Side-chain variants of a nanobody directed at a HEPN domain-containing protein

The target is a HEPN domain-containing protein, with the sequence: MDNPYERLAHAIILQAVKDYRKACKRLKCNPQSEAAHRYFISCQKFFLSEWFKEITDTDGEHLLKKLNEEVGRIDS

The starting binder is a nanobody, numbered sequentially along its chain: EVQLVESGGGLVQPGGSLRLSCAASGFTFDFLTIIGWVRRAPGKGEELVARLIIVLNTTYYADSVKGRFTISADISKNTAYLQMNSLRVEDTAVYYCAREEVSPKTGEDEIIWGQGTLVTVSS

Backbone model:
């Protein structure tokens, strides 16, 4: 983890994970909000984007699947 | 070959009930799937009636149907449902099922529409 590029990519991914969790929470609290819906969609698009594939070897679809299993299993 | 097929529409008296079904063919519902029911009455625009975000188990209902309609899905049967109770004449419309999903292949938000099923509420 000494590569500055890898540290930056890691931080970006961690922030995107935090943003996704926030998006899910907002949408659960206010399902009528189109802004919350667009935010949720935008976060999903980020993980599935070509840009995500360029910044990391992490499989974005797999990561999104694991995150969704987490947020879905928050059987709130 | 990818399609959504709605069924369960028909003629019903005010106060009656119907259950609409929406079956997916050529693809499967999964954790990324968002299901919507949209209706269009003659001379009116489209109205989003209900939406289910599967992964969040979160539902939205239009004020006009809240408390009377219930959206659900059975992933194992690849089918979504709209239970419509206490039907009113103003619920008369063609009801469309829609699936929204961000494509893992393209990264774009994609929507598939069904062909619609007619619900007529009349005395």
């Amino acid at each position: 983890m000494d590569n500055p590029y890898e540290r930056l990519a890691h931080a970006i991914i961690l922030q995107a994970v935090k943003d996704y969790r926030k998006a899910c929470k907002r949408l659960k609290c206010n399902p009528q909000s189109e802004a919350a819906h667009r935010y949720f969609i935008s976060c999903q698009k980020f993980f599935l984007s070509e840009w995500f594939k360029e910044i990391t070897d992490t499989d974005g679809e797999h990561l999104l699947k694991k995150l969704n299993e987490e947020v879905g299993r928050i059987d709130s | 070959e990818v399609q959504l097929v709605e069924s369960g529409g028909g003629l019903v008296q005010p106060g009656g009930s119907l259950r609409l079904s929406c079956a997916a063919s050529g693809f499967t519902f999964d954790f990324l799937t968002i299901i919507g029911w949209v209706r269009r009455a003659p001379g009116k625009g489209e109205e989003l009636v209900a939406r289910l975000i599967i992964v969040l188990n979160t539902t939205y209902y239009a004020d006009s149907v809240k408390g009377r309609f219930t959206i659900s899905a059975d992933i194992s049967k690849n089918t979504a449902y709209l239970q419509m109770n206490s039907l009113r004449v103003e619920d008369t419309a063609v009801y469309y099922c829609a699936r929204e999903e961000v494509s893992p292949k393209t990264g774009e938000d994609e929507i598939i529409w069904g062909q619609g099923t007619l619900v007529t509420v009349s005395s």

All structures and changes in binding described here come from prediction, not measurement.

The edit L56N, in the binder's CDR2, is predicted to be unfavorable for binding relative to the starting design, which remains the parent. L56 lies against the target's C24, L27, K28, F40 and V71, a largely nonpolar patch. With asparagine there, the binder cannot be placed reliably, probably because a short, polar amide is a poor substitute for leucine on such a surface.

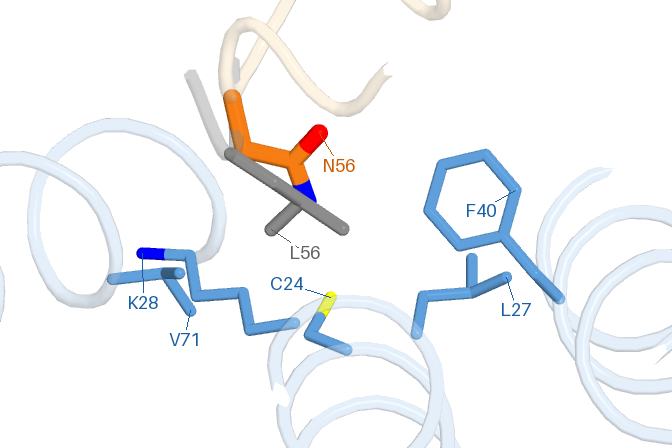
The L56N edit beside target residues C24, L27, K28, F40 and V71, with the old side chain in gray, the new one in orange and the target's residues in blue. Only one of the repeated predictions is pictured each time, with dashes for its possible hydrogen bonds; the text follows the consensus of the predictions, so the two can differ.

Given L56K at the same position, the model would expect diminished binding. This variant also lacks a dependable bound structure. Lysine offers a longer hydrocarbon stem than asparagine, but it ends in a charge that is presumably costly to bury near the target's L27, F40 and V71. The parent keeps L56.

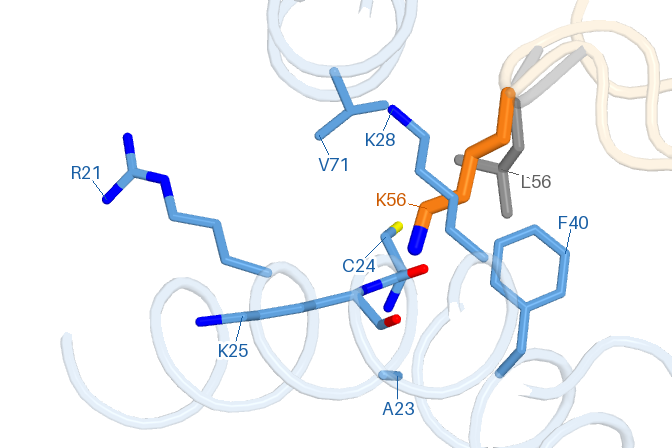
The L56K variant laid onto the parent's pose, with target residues including C24, K28, F40 and V71.

As a result of I34P in CDR1 and S103G in CDR3, made together, predicted affinity decreases. In the parent, I34 rests on the target's H37 and F40, while S103 only grazes the target's L48; the variant's contacts are uncertain. Proline restricts the backbone and glycine loosens it, so either could disturb the binding surface. Their effects cannot be separated, and neither is retained.

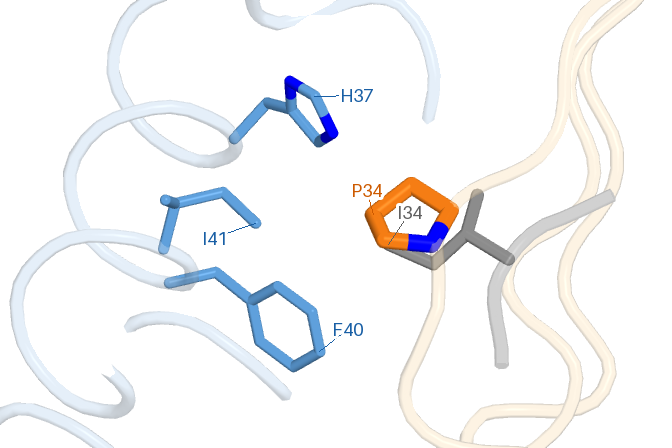
The I34P edit, with target residues H37, F40 and I41.

The paired CDR3 edits P104K and K105R are computed to be favorable for binding, and this variant becomes the parent. Binder position 104 contacts the target's E61 both before and after, whereas position 105 has no lasting contact in either form. A lysine beside a glutamate is a plausible electrostatic gain, and removing proline may let the loop adjust, but the improvement can be assigned only to the pair.

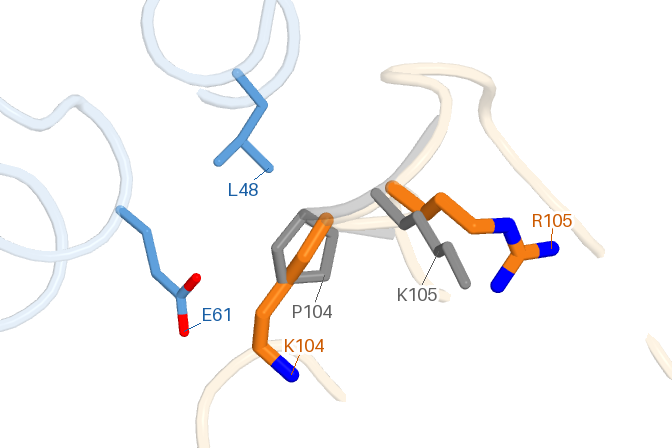
The P104K and K105R edits, with target residues L48 and E61.

Given V55A in CDR2, the model would expect greatly improved binding, and the edit is carried forward. Alanine sits against the target's N68, just as valine does, and elsewhere the binder's R51 gains a hydrogen bond to the target's H37. One reading is that the branched valine crowds this spot, and that a lone methyl group lets CDR2 settle more comfortably.

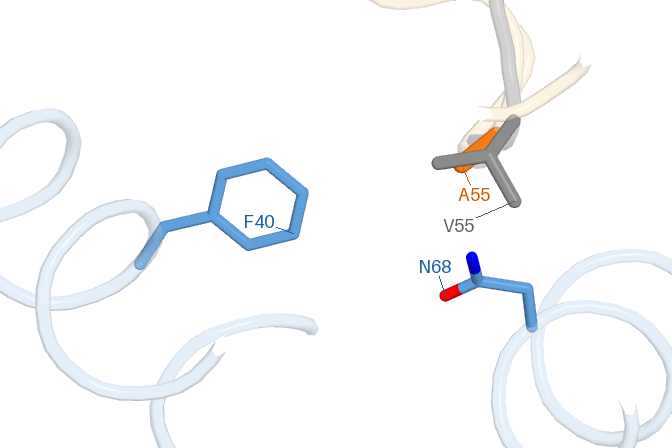
The V55A edit, with target residues F40 and N68.

As a result of G107W in CDR3, modelled affinity falls. The glycine only brushes the target's K45 and L48, whereas tryptophan lies against its L48 and S49. However, the binder's R51 loses its hydrogen bond to target H37, and the binder's V102 loses contact with target Q44. The large ring seems to win local contact by shifting the rest of the interface, and the parent is unchanged.

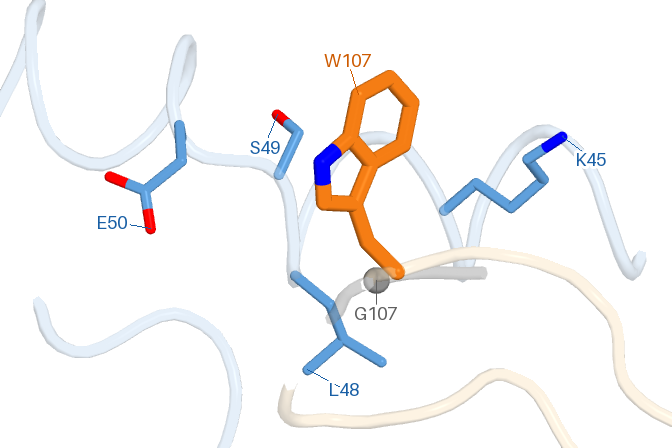
The G107W edit, with target residues K45, L48, S49 and E50.

S103F, also in CDR3, is predicted to be strongly unfavorable for binding. Serine makes only marginal contact with the target's L48, and the phenylalanine variant has no well-defined binding mode. The contacts do not explain so large a loss, although the loop may be unable to accommodate a bulky nonpolar ring here. Serine stays.

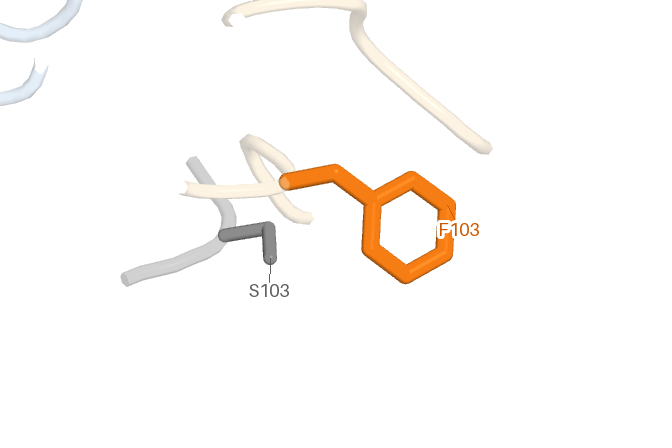
The S103F edit, with no target residue near enough to be drawn.

Given G107P, the model would expect much weaker binding. This CDR3 glycine has little contact with the target's K45 and L48 to lose, yet with proline the placement of the whole binder becomes uncertain. Since tryptophan is also disfavored, the position may need the small size or backbone freedom of glycine, which is retained.

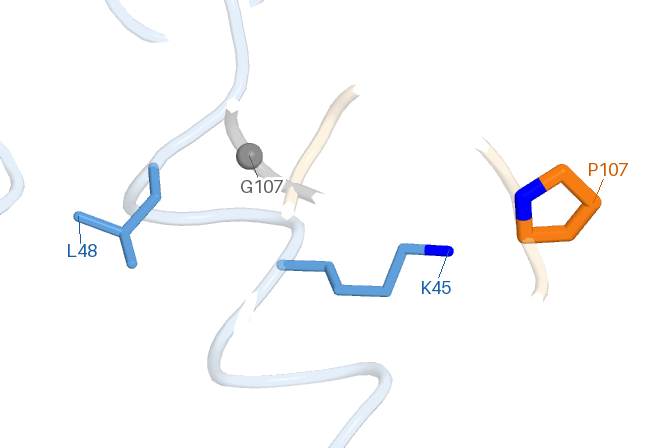
The G107P variant laid onto the parent's pose, with target residues K45 and L48.

As a result of V102I in CDR3, predicted affinity drops sharply. Valine nestles among the target's I41, Q44, K45 and L48, along one face of a helix. Isoleucine keeps all of these but I41, and the binder also loses the hydrogen bond from R51 to target H37 and the contact from K104 to target E61. The fit appears so close that one extra methylene displaces other parts of the interface, and the parent keeps valine.

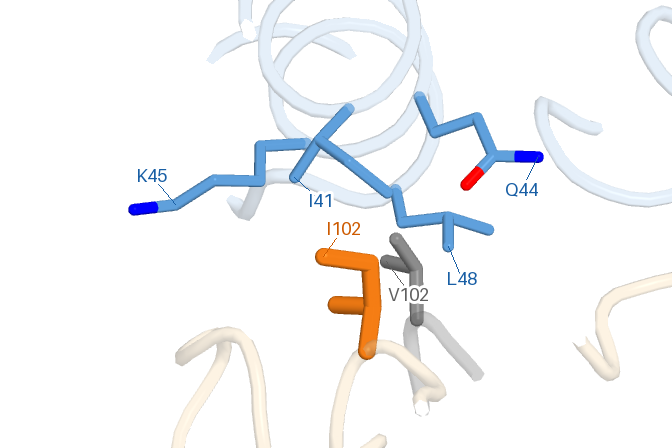
The V102I edit, with target residues I41, Q44, K45 and L48.

The CDR3 edit K104H is computed to be highly unfavorable for binding and is not adopted. Histidine still touches the target's E61, so a simple loss of contact is not the explanation. It is shorter than lysine and mostly uncharged at neutral pH, which suggests that a positive charge on a flexible side chain is what suits this glutamate.

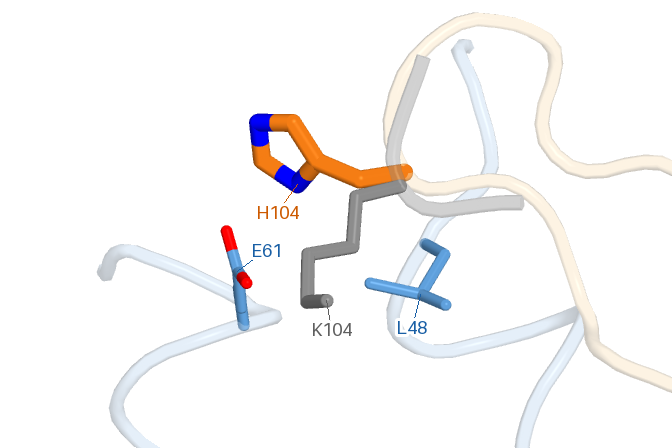
The K104H edit, with target residues L48 and E61.

Given R51H in CDR2, binding is expected to diminish. In the parent, arginine forms a salt bridge with the target's E34, and both lies against and hydrogen-bonds to its H37. Histidine exchanges all of this for a hydrogen bond to the backbone of target P31. It probably lacks the reach and charge to stand in for arginine, which remains in place.

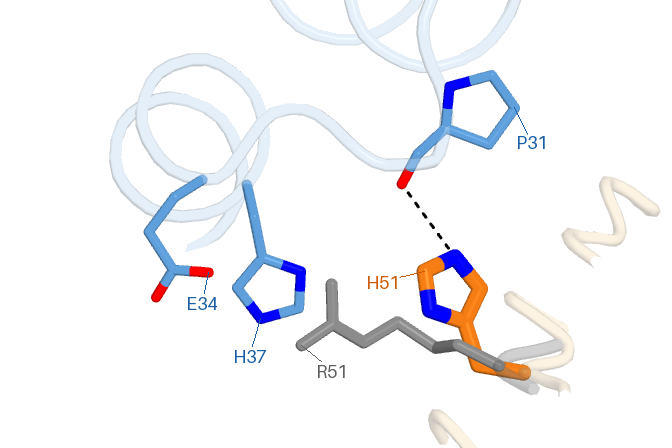
The R51H edit, with target residues P31, E34 and H37.

As a result of F31D in CDR1, predicted affinity increases, and the variant becomes the new parent. Although F31 contacts the target's K65 and N68 in the starting design, it has no persistent partner by this stage, and neither does the aspartate. Direct contacts therefore do not account for the gain. Replacing an unused aromatic ring with a readily solvated group may help, but this is conjecture.

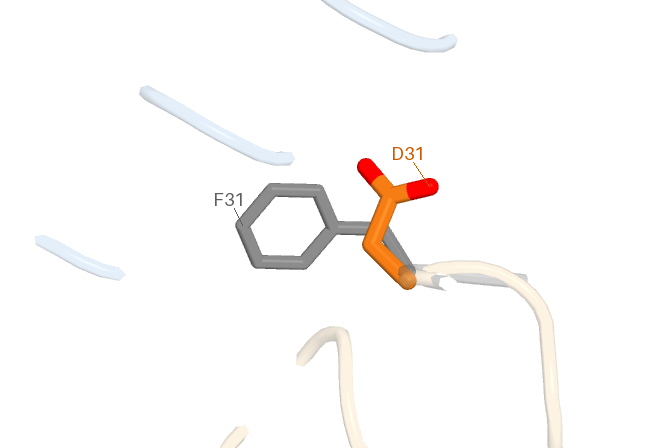
The F31D edit, with no target residue close enough to be shown.

I53M, in CDR2, is predicted to be unfavorable for binding. Isoleucine spans the target's L27 and F40, whereas methionine holds only L27. Both side chains are hydrophobic, so the difference likely lies in shape, with the branched isoleucine filling this space better than a flexible, unbranched chain. The edit is dropped.

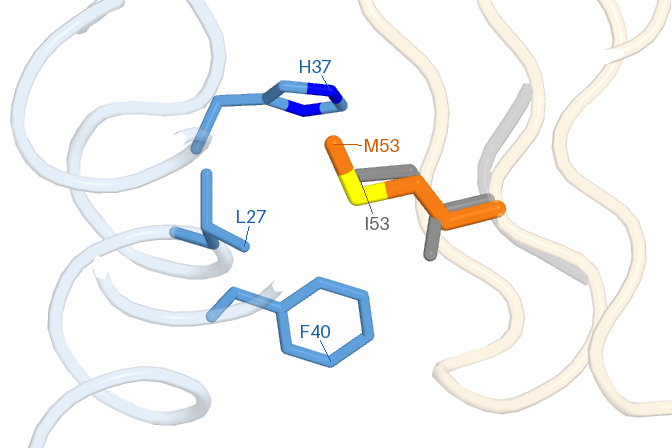
The I53M edit, with target residues L27, H37 and F40.

Given V102Y in CDR3, the model would expect severely diminished binding. Valine's fit against the target's I41, Q44, K45 and L48 gives way to a complex that cannot be modelled with confidence. Together with the isoleucine variant, this points to a site with little room for anything larger than the parent's valine.

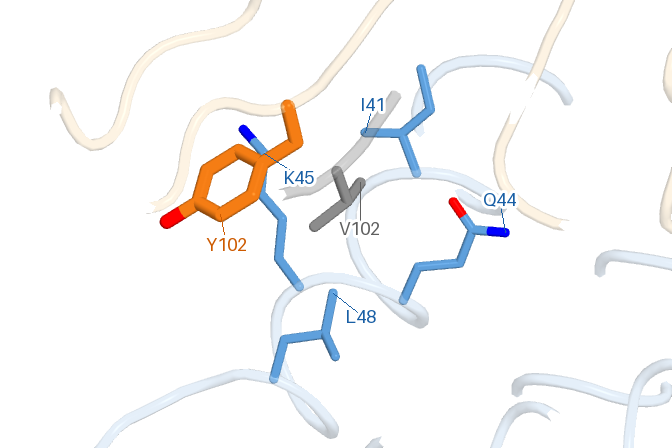
The V102Y edit, with target residues I41, Q44, K45 and L48.

As a result of the combined CDR2 edits L56D and N57G, computed affinity decreases steeply, and neither is kept. No reliable bound arrangement emerges. Aspartate would bring a charge to the patch that leucine covers around the target's L27, F40 and V71, so the loss agrees with the other polar replacements of L56. The binder's N57 has no stable target contact, but glycine there could loosen the loop and share in the effect.

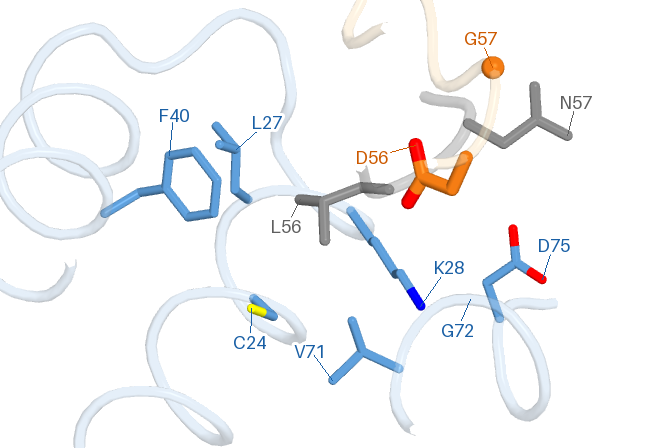
The L56D and N57G variant laid onto the parent's pose, with target residues including C24, L27, K28, F40 and V71.

E108Q, in CDR3, is predicted to be roughly neutral for binding, and the parent stays as it is. Glutamate forms a salt bridge with the target's K45, while glutamine makes only glancing contact with it. The ion pair apparently adds little net benefit, perhaps because its attraction is offset by the cost of drawing both charges away from water.

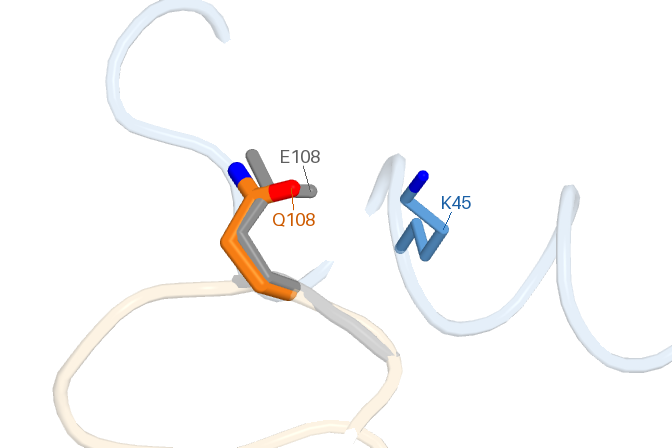
The E108Q edit, with target residue K45.

Given E100N in CDR3, the model would expect far poorer binding, and the edit is not retained. Glutamate hydrogen-bonds to the target's H37 and rests against its I41, while the shorter, neutral asparagine keeps no regular contact. The binder's I34 also parts from target H37, and the binder's D109 from target I41. The reach and charge of E100 may thus help hold its neighbors in position.

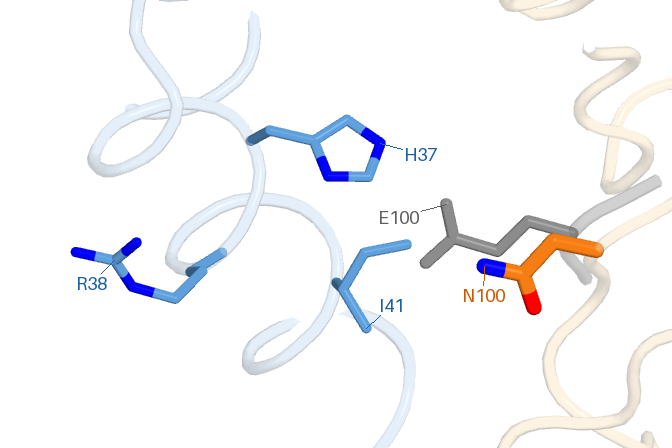
The E100N edit, with target residues H37, R38 and I41.

The best design overall carries F31D, V55A, P104K and K105R. It is predicted to bind far better than the starting design, and its interface is modelled with confidence. Its sequence is: EVQLVESGGGLVQPGGSLRLSCAASGFTFDDLTIIGWVRRAPGKGEELVARLIIALNTTYYADSVKGRFTISADISKNTAYLQMNSLRVEDTAVYYCAREEVSKRTGEDEIIWGQGTLVTVSS

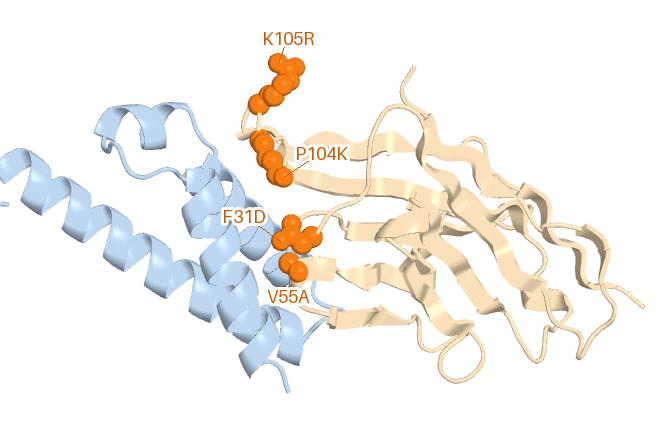
The whole final complex, with the target in pale blue, the binder in pale orange and the side chains that differ from the start as orange spheres.

Against this target, the predictions favor closely fitted aliphatic side chains supported by long polar ones. In the binder's CDR2, L56 and I53 cover the nonpolar surface around target L27 and F40, while position 55 does much better with alanine than valine beside target N68. In CDR3, the compact V102 suits the target helix from I41 to L48. The binder's R51 and E100 both hydrogen-bond to target H37, with R51 also pairing with target E34, and neither tolerates the shorter replacement tried. Lysine is favored at binder position 104, where it forms a salt bridge with target E61 in the final model, and aspartate is preferred to phenylalanine at binder position 31. The charge on the binder's E108 appears dispensable.

Within the binder, the predictions argue against polar or charged residues at 56, methionine at 53, added bulk at 102 or 103, and replacing the glycine at 107. They favor preserving the fit and the hydrogen bonds around target H37 over enlarging side chains to reach more of the surface.